Shaping a nanobody against an NTF2 family protein

The target is a nuclear transport factor 2 (NTF2) family protein from Bacillaceae. Its site spans strands, loops and a helix, mixing hydrophobic and charged side chains.

Target sequence: MSSNKTFFQQFNEAFAKGDINFIIEHVTEDIQWTMVGEPPIKGKVEFSKALETMANGETHELTISNIITDEHTVAVDGIFTMVSQSGDAKRYAFCDVYLLDTLENEKIKQMTSYVITLETNG

The binder is a nanobody, starting from this sequence: EVQLVESGGGLVRAGGSLRLSCAASLRSPSLVIFRMGWFRQDPGKEREFVAAIFANIDLSSYPDSVKGRFTISKDNARNAVYLQMNNLKPEDTAVYYCAVLVVDLGRDKLYDYWGQGTQVTVSS

The predicted pose of the binder on its target:
């Protein structure tokens, strides 16, 4: 119960700081990652490739609002901030839905990410 | 099955600006661009990440070395990505490479494709 909340805080922080090794360690071989609006990424090899080619150069602030667990499904929502080229913070609302594998230490088998740009007044 | 055409490089004095362009030609309907970006490299040095953007969501990233000076943008109708480079410094001199990460929906595979590079030279 409480271990899921701690783990998902750590997992989302690993994305924020680009800790790819931690992320890959905790997904199944047949992980499917879908950022809604993008084509799905299937398999750990392809998932690793997608993560490695994504820039992790900018640290962003992460605020988690909720971590909701129902059996082997977990939802995490919140806000993260990326630095813009003008010096203004660019903010995003997110909701990630995870399906945990029942057979392999509850590693993540599916991750569906909803990411929505929040307008900063300007 | 993917061809990249880079343009926009050249010689500029310090403090100046350049805009790089990269257009991708996809030769198969099963190919979908996932991410586009720019890298740079001086001879004898390792390739350095410069900027990246997702194809379909407005999420971009930059390293500290170019933050506040460089902006990546996209034109999905043309499968193109642009890099606006402002306040250029001599240390920005490099060959700049366009890179795209493509999903092949028919094979469930990701492929990365790289342009041949465009020279940017920033003089004092």

Numbering runs sequentially along each chain, without an antibody scheme. Every structure and outcome here is computed, and none has been confirmed by experiment. Each variant is made from the incumbent, the best design so far, and compared with it.

The binder's N56, in CDR2, hydrogen-bonds to target G37 and E38, while its D108, in CDR3, forms a salt bridge with target K42. How would N56H with D108T change engagement? Predicted engagement weakens greatly, and no reliable pose emerges. Lost polar contacts may be responsible, but neither mutation can be singled out.

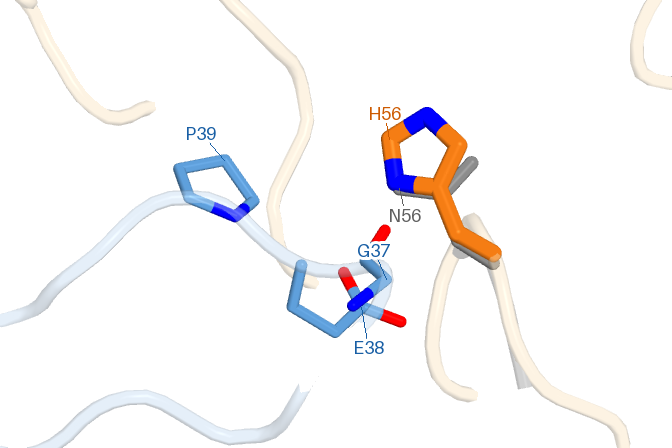
N56H beside target G37, E38 and P39, with the old side chain gray, the new one orange and target residues blue. Dashes in these pictures mark polar contacts in a single prediction; the description keeps to bonds found in a majority of the models.

S61, in CDR2, only grazes target M82. Would S61H make the binder better? Probably not; it looks about the same, and the incumbent stays. Histidine rests against M82 and binder Y62 gains a backbone hydrogen bond to target E58, without evident benefit.

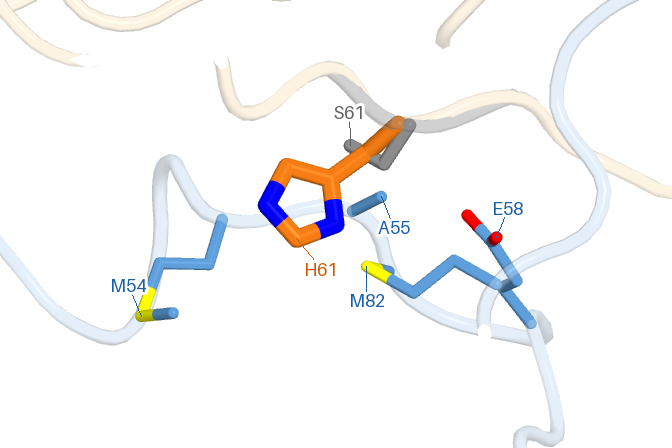
S61H with target M54, A55, E58 and M82.

The binder's F54, in CDR2, lies against target M35, E38 and M54. Should we expect F54W to bind more tightly or more poorly than the incumbent? More poorly, by prediction. Tryptophan keeps both methionines, but binder N56 loses two hydrogen bonds and binder I57 leaves M35. The larger ring seems to displace its neighbours.

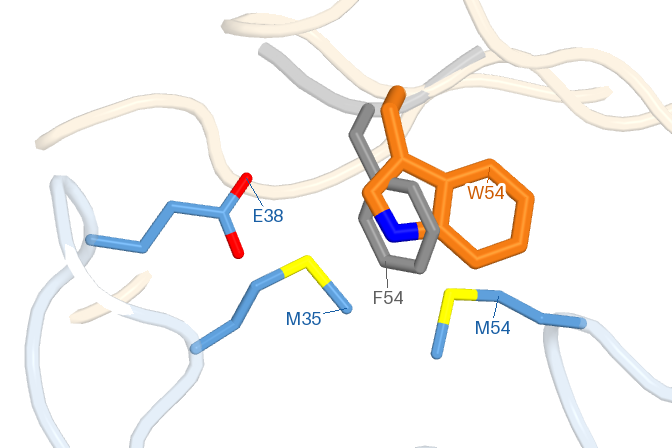
F54W with target M35, E38 and M54.

I33, in CDR1, brushes target E38 and P39. I57, in CDR2, touches target M35 and bonds to E38 through its backbone. What would I33D with I57M do to engagement? It is predicted to fall sharply, with no dependable pose. A new acid near E38 could be repelled, though the methionine may also contribute.

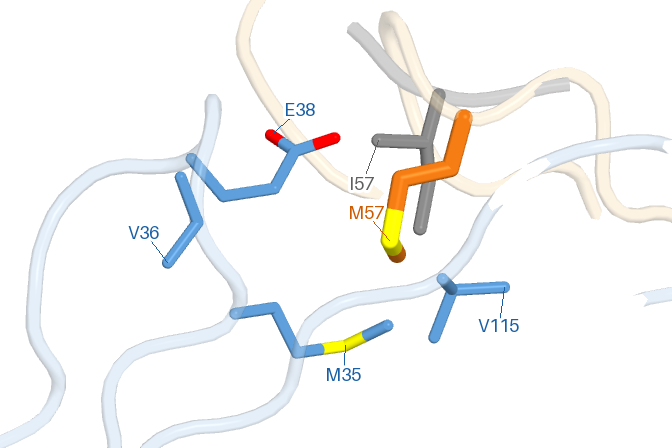
I57M, laid onto the earlier design's pose, with target M35, V36, E38 and V115.

Return to binder F54, against target M35, E38 and M54. Would F54H improve the design? Probably not; it looks worse. Histidine keeps M35 and hydrogen-bonds to E38 but loses M54, and nearby contacts rearrange. A polar ring is probably a poor partner for two methionines.

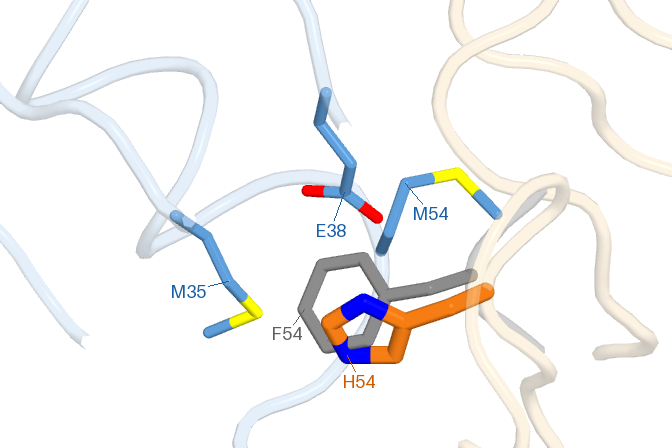
F54H with target M35, E38 and M54.

The binder's A55, in CDR2, scarcely reaches target E38. Does the A55V variant bind better or worse than the incumbent? The prediction is worse. Valine adds no contact, and binder I57 loses its backbone hydrogen bond to E38, suggesting that the branched side chain disturbs the loop.

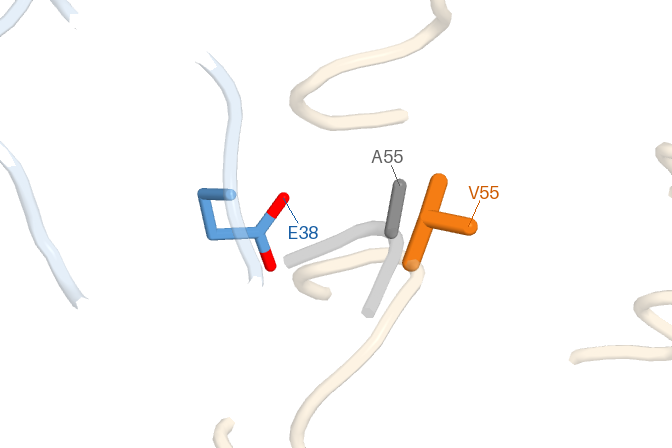
A55V beside target E38.

F34, in CDR1, sits against target E38, P39 and I41, and V103, in CDR3, also meets P39. How would F34Y with V103W alter engagement? Modelled engagement is far weaker, and the binder cannot be placed with confidence. Two enlarged side chains may crowd the same target loop, but their effects cannot be separated.

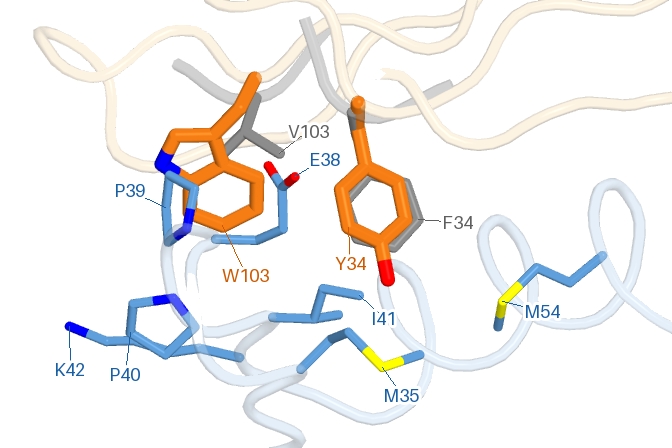
F34Y and V103W around target E38, P39 and I41.

L110, in CDR3, nestles among target I41, E46 and A50, with backbone hydrogen bonds to E46 and K49. Would L110F make a better binder? Probably not; it looks far worse, with no trustworthy pose. The space beside the helix may fit leucine but not a rigid ring.

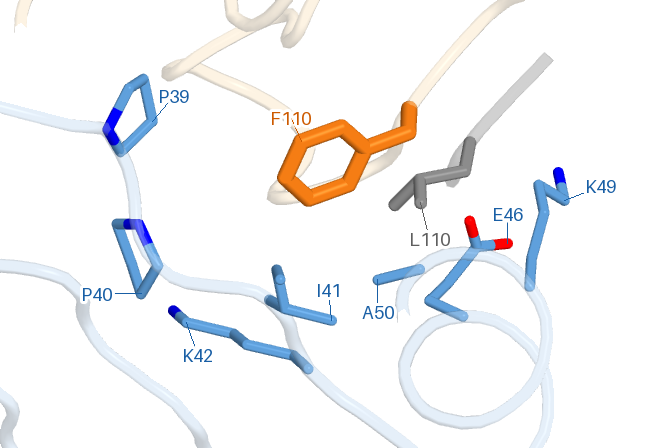
L110F with target I41, E46, K49 and A50.

Consider F54L, at the binder's contact with target M35, E38 and M54. Does this variant bind any differently from the incumbent? Predicted binding is comparable, so phenylalanine stays. Leucine retains only M35, while contacts appear elsewhere with target T53 and Q85. An aromatic ring is apparently not essential here.

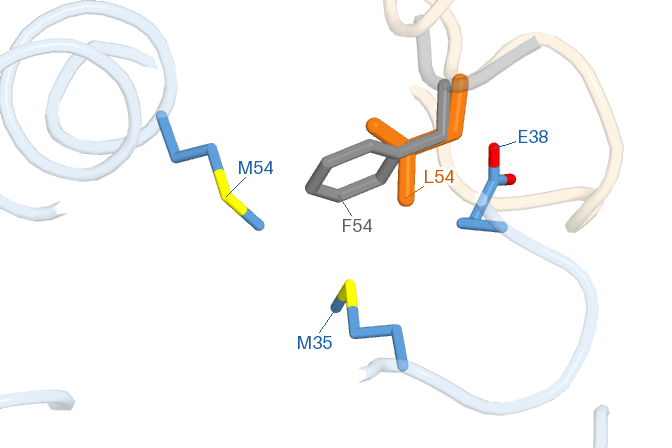
F54L with target M35, E38 and M54.

D112, in CDR3, forms a salt bridge with target K49. How would D112Q change engagement? It strengthens predicted engagement, and this variant becomes the incumbent. Glutamine has no steady partner, while binder F34 gains contact with target W33. The contacts do not readily explain the gain, though an exposed salt bridge often barely repays the cost of shedding water.

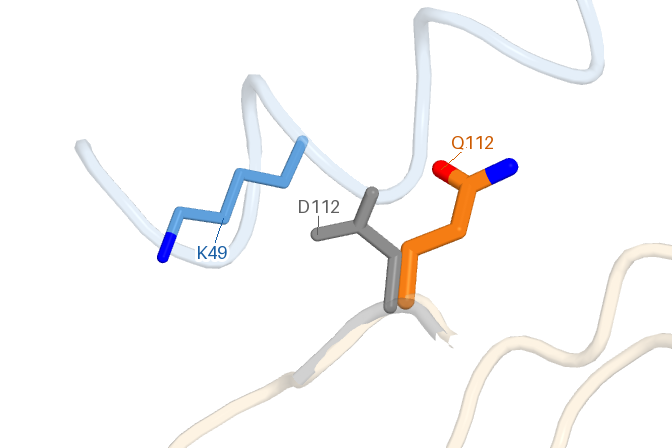
D112Q beside target K49.

Binder F34 now touches target W33, E38, P39 and I41. Would F34S be an improvement? Probably not; it looks worse. Serine hydrogen-bonds to E38 and keeps P39 but gives up W33 and I41, and binder R35 and N56 each lose a hydrogen bond. One polar contact seems poor compensation for a broad hydrophobic face.

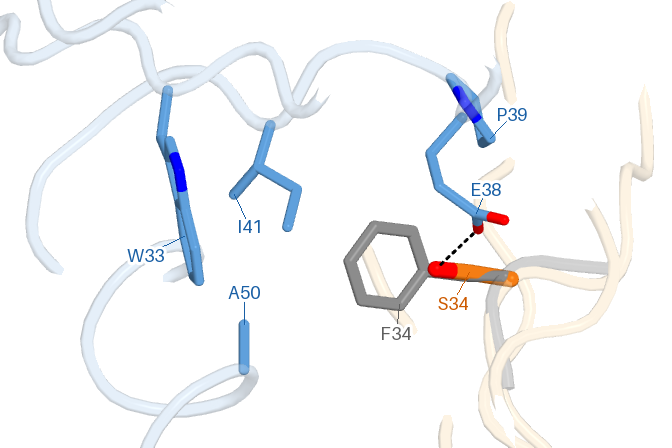
F34S with target W33, E38, P39 and I41.

L105, in CDR3, skims target P39 and P40. Is the L105E variant a stronger or weaker binder than the incumbent? Computed binding is about equal, and leucine stays. Glutamate settles against P39; this position probably lies at the rim, where a charge can remain in water.

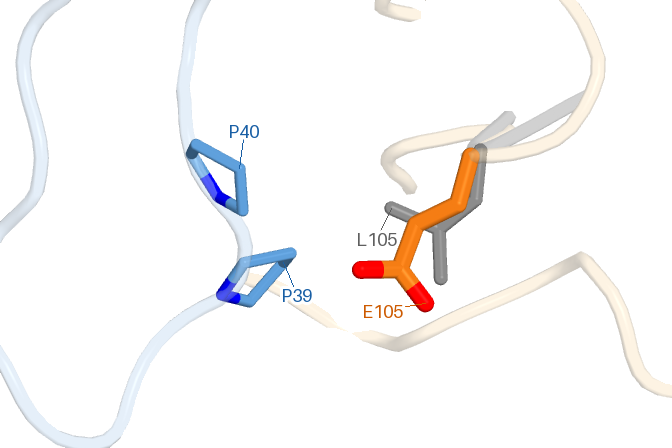
L105E beside target P39 and P40.

How would F54V affect engagement, where the binder's ring meets target M35, E38 and M54? Predicted engagement drops steeply, leaving no reliable pose. Since leucine is tolerated, hydrophobicity alone seems insufficient: valine is probably too short, or branches too near the backbone.

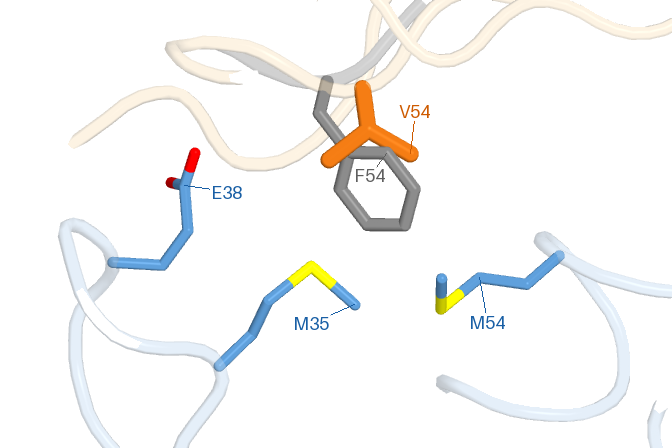
F54V with target M35, E38 and M54.

Binder L105 lightly touches target P39 and P40, and binder D108 pairs with target K42. Would L105Y with D108N make the binder better? Probably not; it looks worse. Tyrosine finds no lasting contact, and asparagine trades the salt bridge for a hydrogen bond to K42's backbone. Binder F34 and I57 each lose a contact too. The missing charge may matter, but this pair does not isolate it.

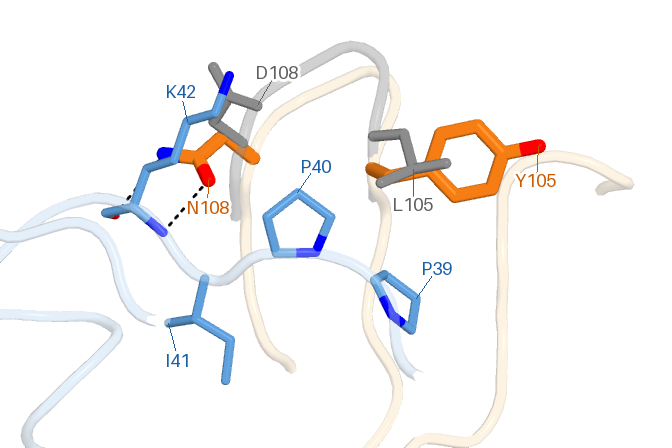
L105Y and D108N with target P39, P40, I41 and K42.

Now take D108G alone, at that same salt bridge to target K42. How does its binding compare with the incumbent's? It is predicted to be far poorer. Glycine hardly reaches target K42 or E46. Losing the charge pair is a likely cause, though glycine may also loosen CDR3.

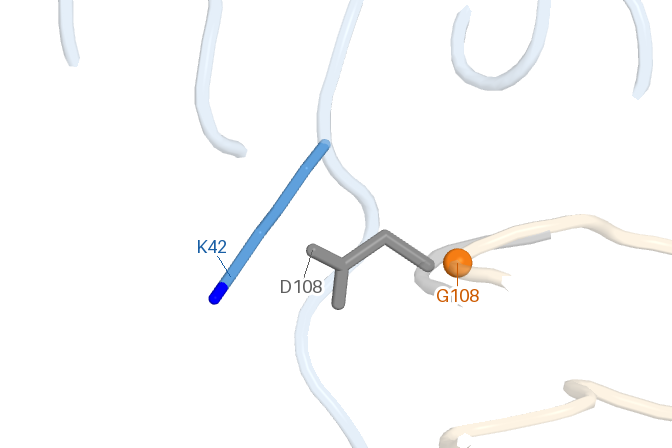
D108G beside target K42.

In CDR1, V32 touches target P39, while R35 lies against target M54 and hydrogen-bonds to the backbone of target T53. How would V32E with R35Y change engagement? Predicted engagement strengthens, making this variant the incumbent. Glutamate keeps P39, and tyrosine lies across T53 and M54. Binder A55, I57 and Y62 gain contacts with target E38, G37 and S84 respectively, while binder L110 loses its hydrogen bond to target E46. A ring may suit this methionine-bearing patch better than arginine does, but neither mutation can claim the credit alone.

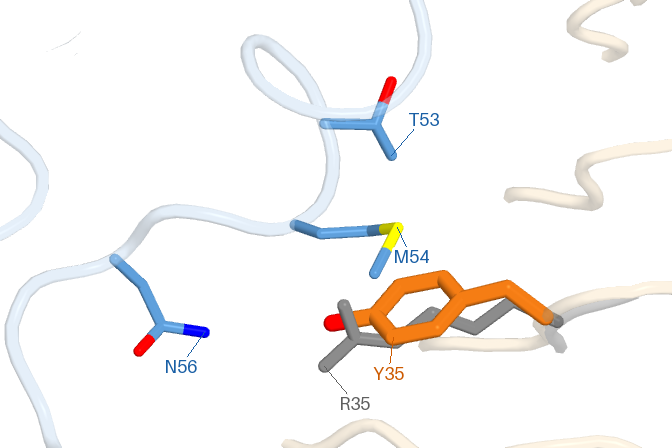
R35Y with target T53, M54 and N56.

That variant is the best overall. It carries V32E, R35Y and D112Q, has a confidently modelled interface, and is predicted to be far better than the start. In this complex, binder Q112 hydrogen-bonds to target T53.

Final sequence: EVQLVESGGGLVRAGGSLRLSCAASLRSPSLEIFYMGWFRQDPGKEREFVAAIFANIDLSSYPDSVKGRFTISKDNARNAVYLQMNNLKPEDTAVYYCAVLVVDLGRDKLYQYWGQGTQVTVSS

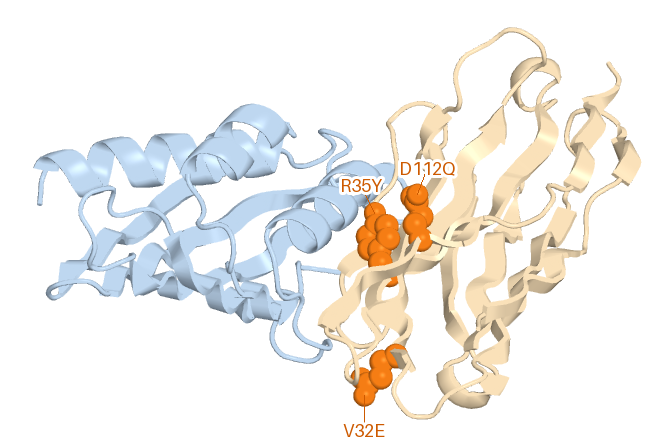
The final complex, with the target pale blue, the binder pale orange and side chains that differ from the start as orange spheres.

What, then, does this target want? The predictions favor hydrophobic side chains of well-matched size on the binder: phenylalanine at 34 against target W33, P39 and I41, phenylalanine or leucine at 54 against target M35, and leucine at 110 beside the helix. They favor keeping a small residue at 55, the CDR2 hydrogen bonds to target G37 and E38, and aspartate at 108 opposite target K42. They also prefer neutral glutamine at 112, and glutamate at 32 together with tyrosine at 35. Binder positions 61 and 105 tolerate the single mutations tried.

The predictions disfavor an oversized, polar or short side chain at binder position 54, serine at 34, valine at 55, glycine at 108 and phenylalanine at 110. They also suggest judging each salt bridge separately: the one to target K42 appears worth keeping, while the one to target K49 can go.